The target is an SIS domain-containing protein: MTIRNINVEQLNVILSLIQNAKHVLVCAVGNTIPVVLDCMFKFNEIGISTFTSTIWENQASYALGLDSNDVVIAISNSGESSQVLAVFREMKKRHVHTIGITNTLEDSQDQISQCEELYASLKV

The starting binder is a nanobody: EVQLVESGGGLVQPGGSLRLSCAASGFTFSDYWMYWVRQAPGKGLEWVSEIKRDDSTIKYADSVEGRFTISRDNAKNTLYLQMNSLRPEDTAVYYCAKLVSIYLNGGIELDSRGQGTLVTVSS

A model of the two together, with the target as the first chain:
């Protein structure tokens, strides 16, 4: 069962998952890779152990080592990349919680702003 | 086979209390963040409370904070919701669910297989 239309509480749940995670993987392909690199640097600055790579195979390989203490964040414009969906299916099998960040307005600045808001909220 | 069986609902007067239970089987209960969600008649699903894998308390919806308490017993594979100071707007079918995925600009993906338990708050 998929439940939709949960607005403000979604941010609070996402922040809680990230704060309690032992390791965070941030996934993206294509033109959203600069966003996940920025996110990784910011999260590590505040002590949240975060990994990503410009090479998809490194992201996927890292994901296979995760467990239920960890979190995967996927950032994409469409939200339906076959590579990202395959990682989410594997993460569900491994009991790794997954966080999706998709751009509803097809604006890459919006994704940068969402990562910055997560960072600012976590920094406090 | 994954099963989540909710119980403890009923008819209660405003200001009253109920304790809901959710018996889990068919999966490793202790590996999952667990949720209570509710659906008022003719409305969509609303998030109520979350608890992480151990017994530590996480978060409540603003509408229930201070009145509801989520807890779990991993040895008994059971999730609980203590509801105090109930109001007519708390009337809903309550479901327990395990977290799978969450989306910042979208919905939450929860796995729920139960029929839910009805809570009716009315004079």
């Amino acid at each position: 069962m998929t439940i939709r239309n949960i607005n403000v509480e979604q941010l609070n749940v996402i922040l809680s998952l990230i704060q309690n995670a032992k390791h965070v993987l941030v996934c993206a392909v294509g033109n959203t890779i600069p966003v996940v690199l920025d996110c990784m640097f910011k999260f590590n600055e505040i002590g949240i152990s975060t990994f990503t790579s410009t090479i998809w195979e490194n992201q996927a390989s890292y994901a296979l080592g995760l467990d239920s203490n960890d979190v995967v964040i996927a950032i994409s414009n469409s939200g339906e990349s076959s590579q990202v969906l395959a990682v989410f299916r594997e993460m569900k099998k491994r009991h790794v919680h997954t966080i999706g960040i998709t751009n509803t307005l097809e604006d890459s600045q919006d994704q940068i702003s969402q990562c910055e808001e997560l960072y600012a909220s976590l920094k406090v | 086979e994954v099963q989540l069986v909710e119980s403890g609902g009923g008819l209660v007067q405003p200001g009253g209390s109920l304790r809901l239970s959710c018996a889990a089987s068919g999966f490793t209960f202790s590996d999952y963040w667990m949720y209570w969600v509710r659906q008022a008649p003719g409305k969509g699903l609303e998030w109520v409370s979350e608890i992480k894998r151990d017994d530590s308390t996480i978060k409540y919806a603003d509408s229930v904070e201070g009145r509801f308490t989520i807890s779990r017993d991993n040895a008994k594979n059971t999730l609980y919701l203590q509801m105090n100071s109930l109001r007519p707007e708390d009337t809903a079918v309550y479901y327990c669910a395990k977290l799978v995925s969450i989306y910042l600009n979208g919905g939450i993906e929860l796995d729920s297989r139960g029929q839910g338990t009805l809570v009716t708050v009315s004079s």

The site centres on a target strand, where the binder's CDR3 pairs backbone to backbone with T98 and G100. CDR3 side chains also rest on a target helix carrying Q10, V13, I14 and L17, while CDR1 and CDR2 reach the target loops around H95 and S68. Numbering runs sequentially along each chain and follows no antibody scheme. All structures and outcomes here are computed, not measured. The starting nanobody is our first working design.

Relative to the working design, G to R at position 106 in CDR3 makes an about equivalent predicted binder. The glycine's backbone hydrogen bond to target Q10 gives way to arginine bonds with target T102 and N103, while CDR2 loses bonds to target N20 and N69. Gains and losses seem to cancel, and glycine stays.

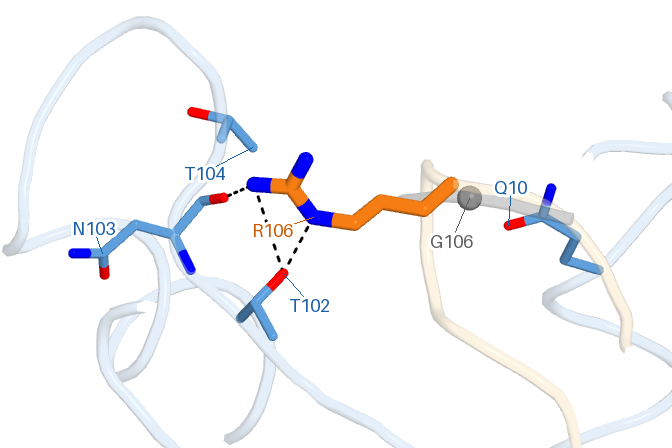
G to R at position 106, with the old side chain gray, the new one orange and target Q10, T102, N103 and T104 blue. These views use one predicted model apiece and draw its polar contacts as dashes; some don't hold up in repeat predictions, and the text doesn't count them.

The next design combines E to R at position 50, Y to P at position 103 and S to E at position 112, and its predicted hold is far looser. Binder E50 and S112 only graze the target, whereas Y103 lies against target G100. The variant has no reliable placement and is dropped. Proline could disrupt the CDR3 strand pairing, but its effect is not isolated.

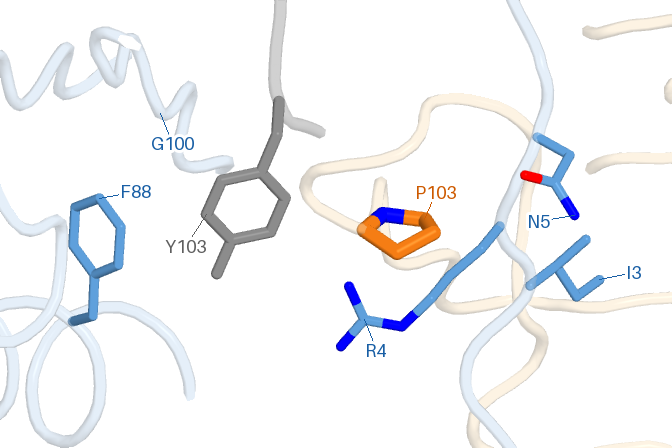
Y to P at position 103, laid onto the earlier pose near target F88 and G100.

Following D to N at position 31 in CDR1, the target is expected to be bound better. Aspartate only brushes target S68 and H97, while asparagine hydrogen-bonds to S68 and N69. The amide can donate hydrogen bonds as well as accept them, which probably suits this polar loop. This becomes the working design.

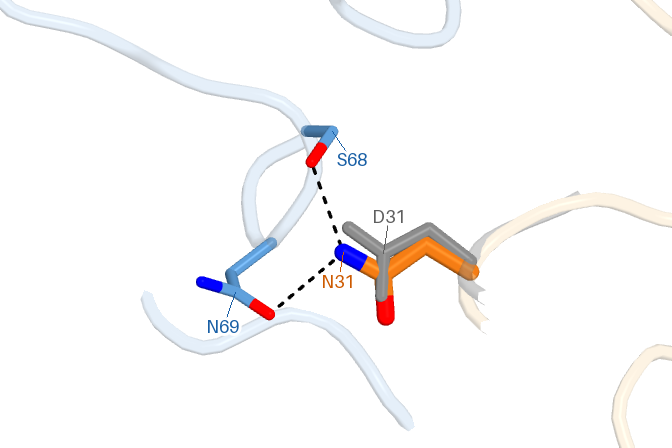
D to N at position 31 beside target S68 and N69, with the old binder laid onto the new pose.

Judged against that design, N to S at position 105, I to Y at position 108 and E to N at position 109 together confer greatly diminished predicted binding. Beforehand, binder N105 hardly engages, I108 pairs with target I3 and touches I6, and binder E109 forms a salt bridge with target K92. Added bulk or lost charge could be responsible, but there is no dependable pose to inspect. None is kept.

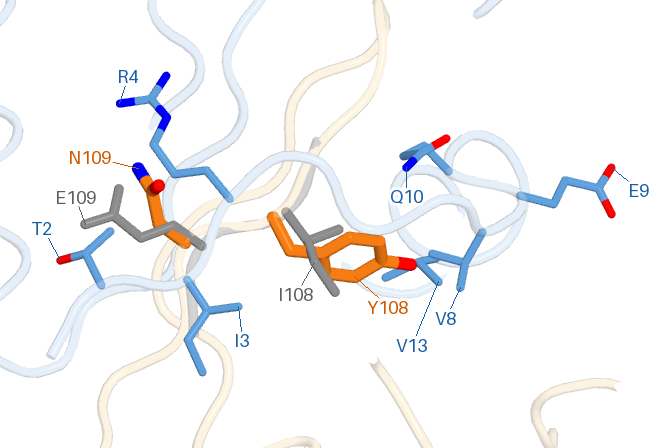
I to Y at position 108 and E to N at position 109, near target T2, I3 and R4.

The mutation N to I at position 31 makes a poorer predicted binder than the working design. Isoleucine still touches target S68, but its hydrocarbon side chain cannot hydrogen-bond to S68 or N69, which likely explains the loss.

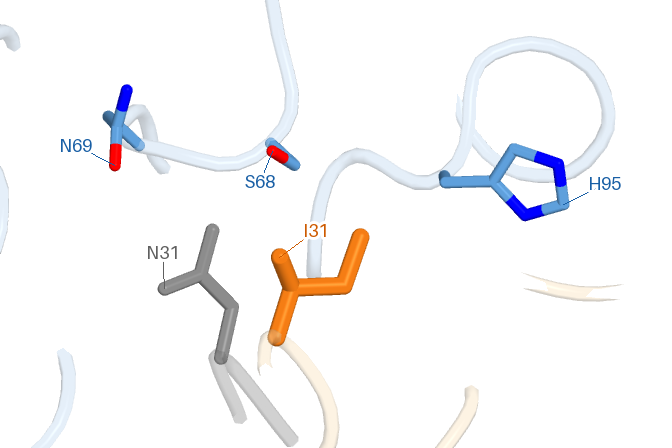
N to I at position 31, with target S68, N69 and H95.

With I to F at position 102, the modelled hold is far looser. This CDR3 isoleucine nestles among target Q10, V13, I14 and I99 while its backbone pairs with the target strand. The variant cannot be placed with confidence, plausibly because the ring is too large for that space.

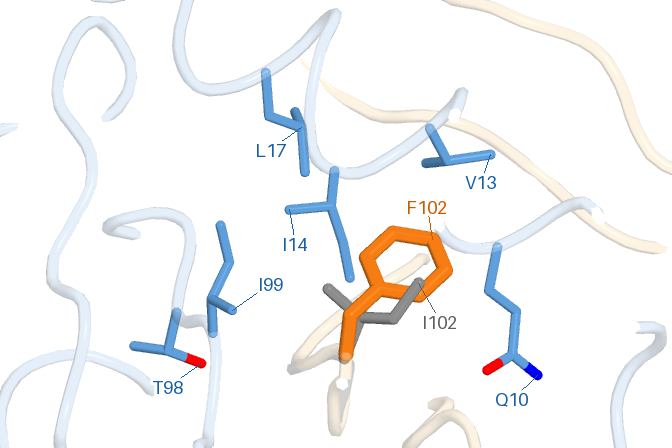
I to F at position 102, among target Q10, V13, I14 and I99.

After Y to F at position 103, the target is predicted to be bound less well. Phenylalanine keeps the contact with target G100 and adds one with F88, so the contacts do not explain the cost of removing the hydroxyl. Tyrosine stays.

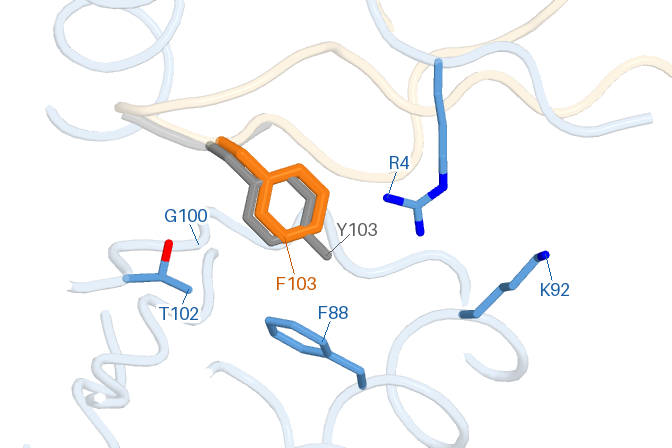
Y to F at position 103, with target F88 and G100.

Against the working design, N to Q at position 31 confers diminished predicted binding. Glutamine touches target S68 but loses the hydrogen bonds to S68 and N69. Its extra methylene probably carries the amide out of position, and asparagine is retained.

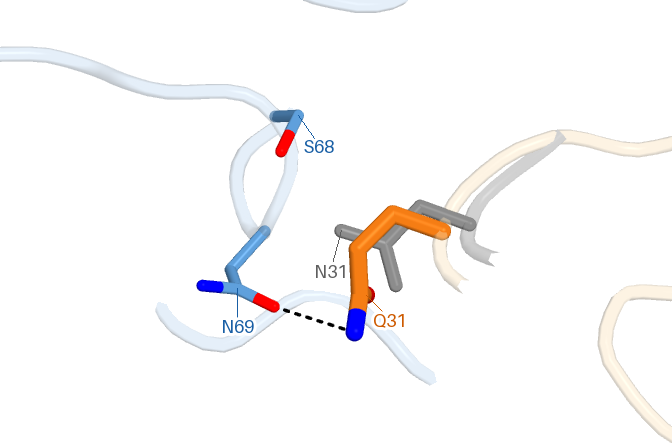
N to Q at position 31, beside target S68 and N69.

Relative to the working design, I to V at position 102 makes a better predicted binder. Valine keeps the strand pairing and the contacts with target Q10, V13 and I14, giving up I99. Taken with the phenylalanine result, this suggests a tight space where a smaller branched side chain settles more easily. Valine is carried forward.

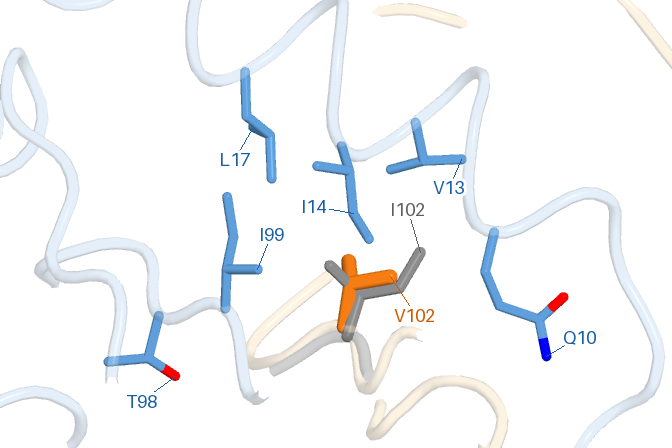
I to V at position 102, among target Q10, V13, I14 and I99.

With S to G at position 112, late in CDR3, the computed hold is neither tighter nor looser. Both residues bond to target M1 through the backbone, so the side chain appears to add little. Serine stays.

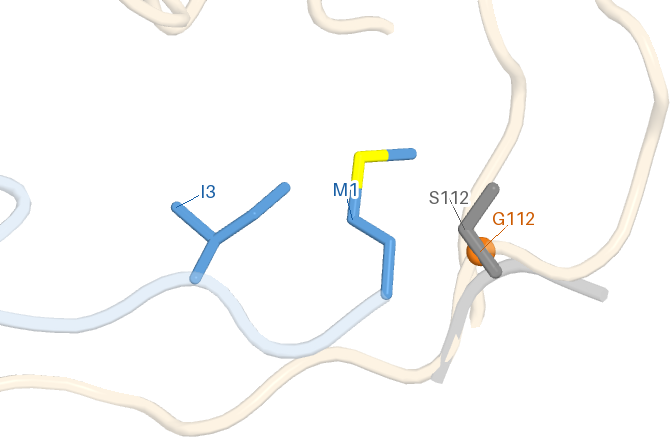
S to G at position 112, with target M1 and I3.

Following E to A at position 109, the target is expected to be bound worse. Glutamate lies against target T2 and R4 and pairs its charge with K92. Alanine, short and neutral, loses the salt bridge and most of that packing, either of which could matter. Glutamate is kept.

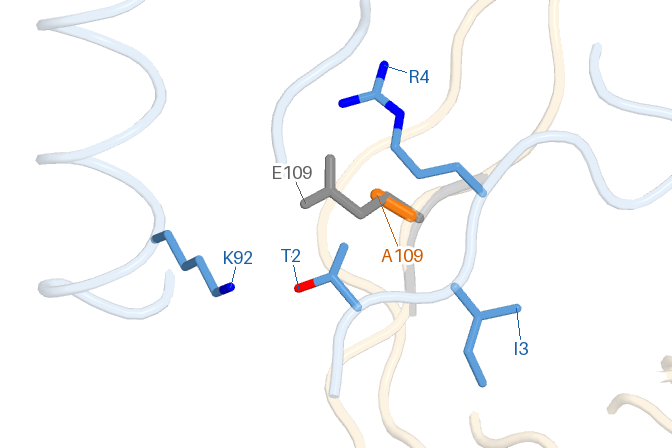
E to A at position 109, with target T2, R4 and K92.

Judged against the working design, S to M at position 112 confers essentially no change in predicted binding. The backbone bond to target M1 is replaced by packing against target I3, apparently an even trade, and serine again remains.

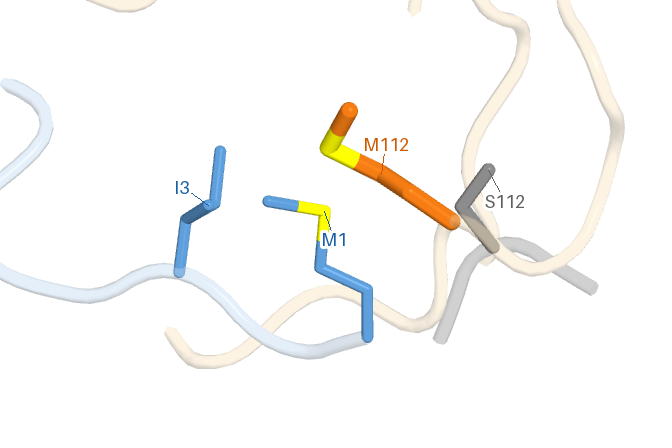
S to M at position 112, with target M1 and I3.

Together, L to E at position 99, S to T at position 101 and L to V at position 110 make a far poorer predicted binder. In the working design, L99 contacts target L17, S101 hydrogen-bonds to target T98, and L110 rests on target I3 and I6. No trustworthy pose emerges, and the set is dropped. A charge beside the target's leucine is a reasonable suspect, though the mutations cannot be separated.

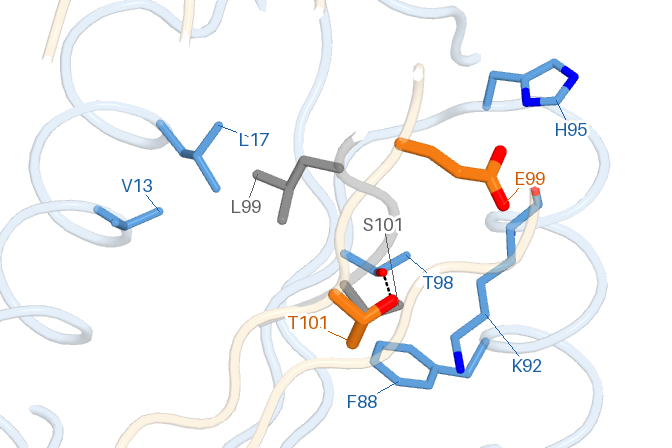
S to T at position 101 and L to E at position 99, near target L17, H95 and T98.

With N to D at position 31, L to N at position 99 and L to V at position 110, the predicted hold is far looser. The pose shifts: binder D31 has only a backbone bond to target S68, N99 leaves target L17 for H95, and V110 makes no lasting contact. Aspartate has already fared worse at 31, and losing the leucine contacts may add to the cost. The working design stands.

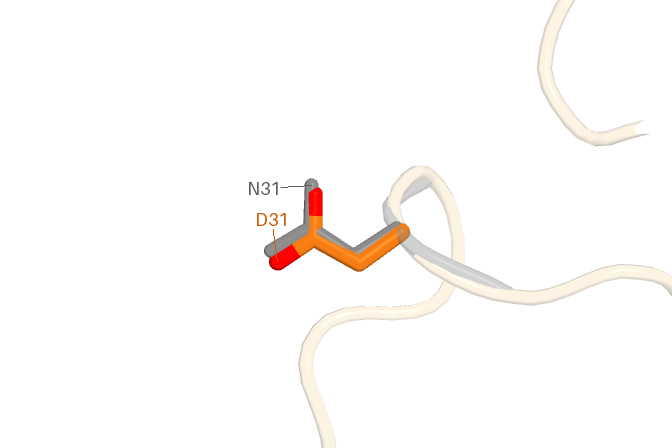
N to D at position 31, with the old binder laid onto the new pose.

Following D to G at position 55, I to T at position 58 and V to Q at position 100, the target is predicted to be bound better. The two CDR2 positions make no persistent target contact before or after. Binder Q100 keeps valine's packing against target K92 and pairing with T98, and adds a hydrogen bond to the backbone of target V96. Binder W33 and K98 also gain bonds to target S16 and H95, respectively. Glutamine offers a plausible explanation, but no design isolates it, and all three mutations are carried forward.

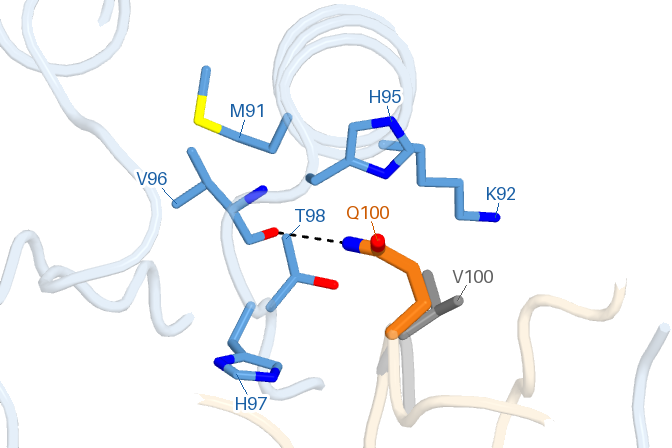
V to Q at position 100, with target K92, V96 and T98.

Against this working design, K to Q at position 98 confers greatly diminished predicted binding. The lysine, at the base of CDR3, lies against target H95 and hydrogen-bonds to it. Glutamine holds no stable contact, perhaps because it is shorter and uncharged, and binder W33 loses its bond to target S16. Lysine stays.

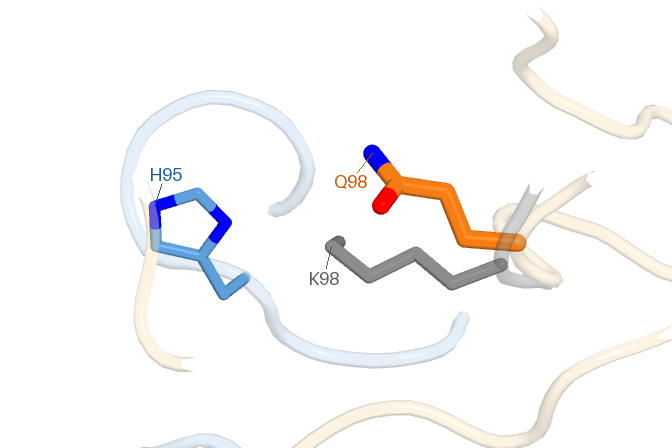
K to Q at position 98, beside target H95.

The best design overall carries N31, G55, T58, Q100 and V102, and is predicted to bind far better than the start: EVQLVESGGGLVQPGGSLRLSCAASGFTFSNYWMYWVRQAPGKGLEWVSEIKRDGSTTKYADSVEGRFTISRDNAKNTLYLQMNSLRPEDTAVYYCAKLQSVYLNGGIELDSRGQGTLVTVSS

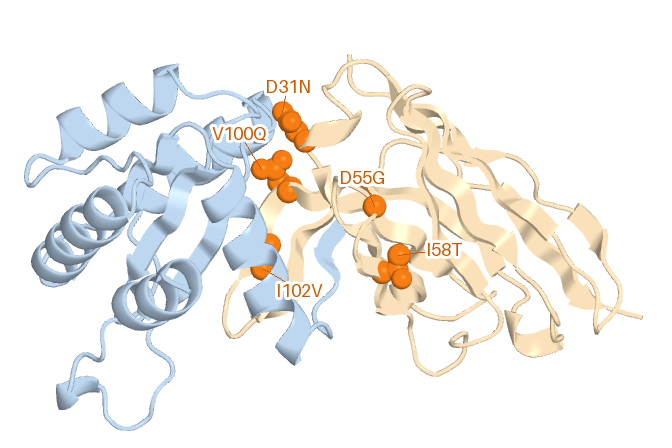
The whole final complex, with the target pale blue, the binder pale orange and the side chains that differ from the start as orange spheres.

For this target, the predictions favor a CDR3 whose backbone pairs with the target's T98 to G100 strand through binder positions 100, 102 and 104, and with its N-terminal strand through 108 and 110. They favor a small branched hydrophobe at 102, with valine ahead of isoleucine, and tyrosine over phenylalanine at 103. Around that core they prefer specific polar partners: asparagine at 31 for target S68 and N69, lysine at 98 for target H95, and glutamate at 109 for target K92. Glutamine at 100 and the leucines at 99 and 110 have support only from combined mutations, while 106 and 112 tolerate the replacements tried. The predictions argue against a bulky ring at 102, an acidic, hydrophobic or longer side chain at 31, and shorter, neutral replacements at 98 or 109.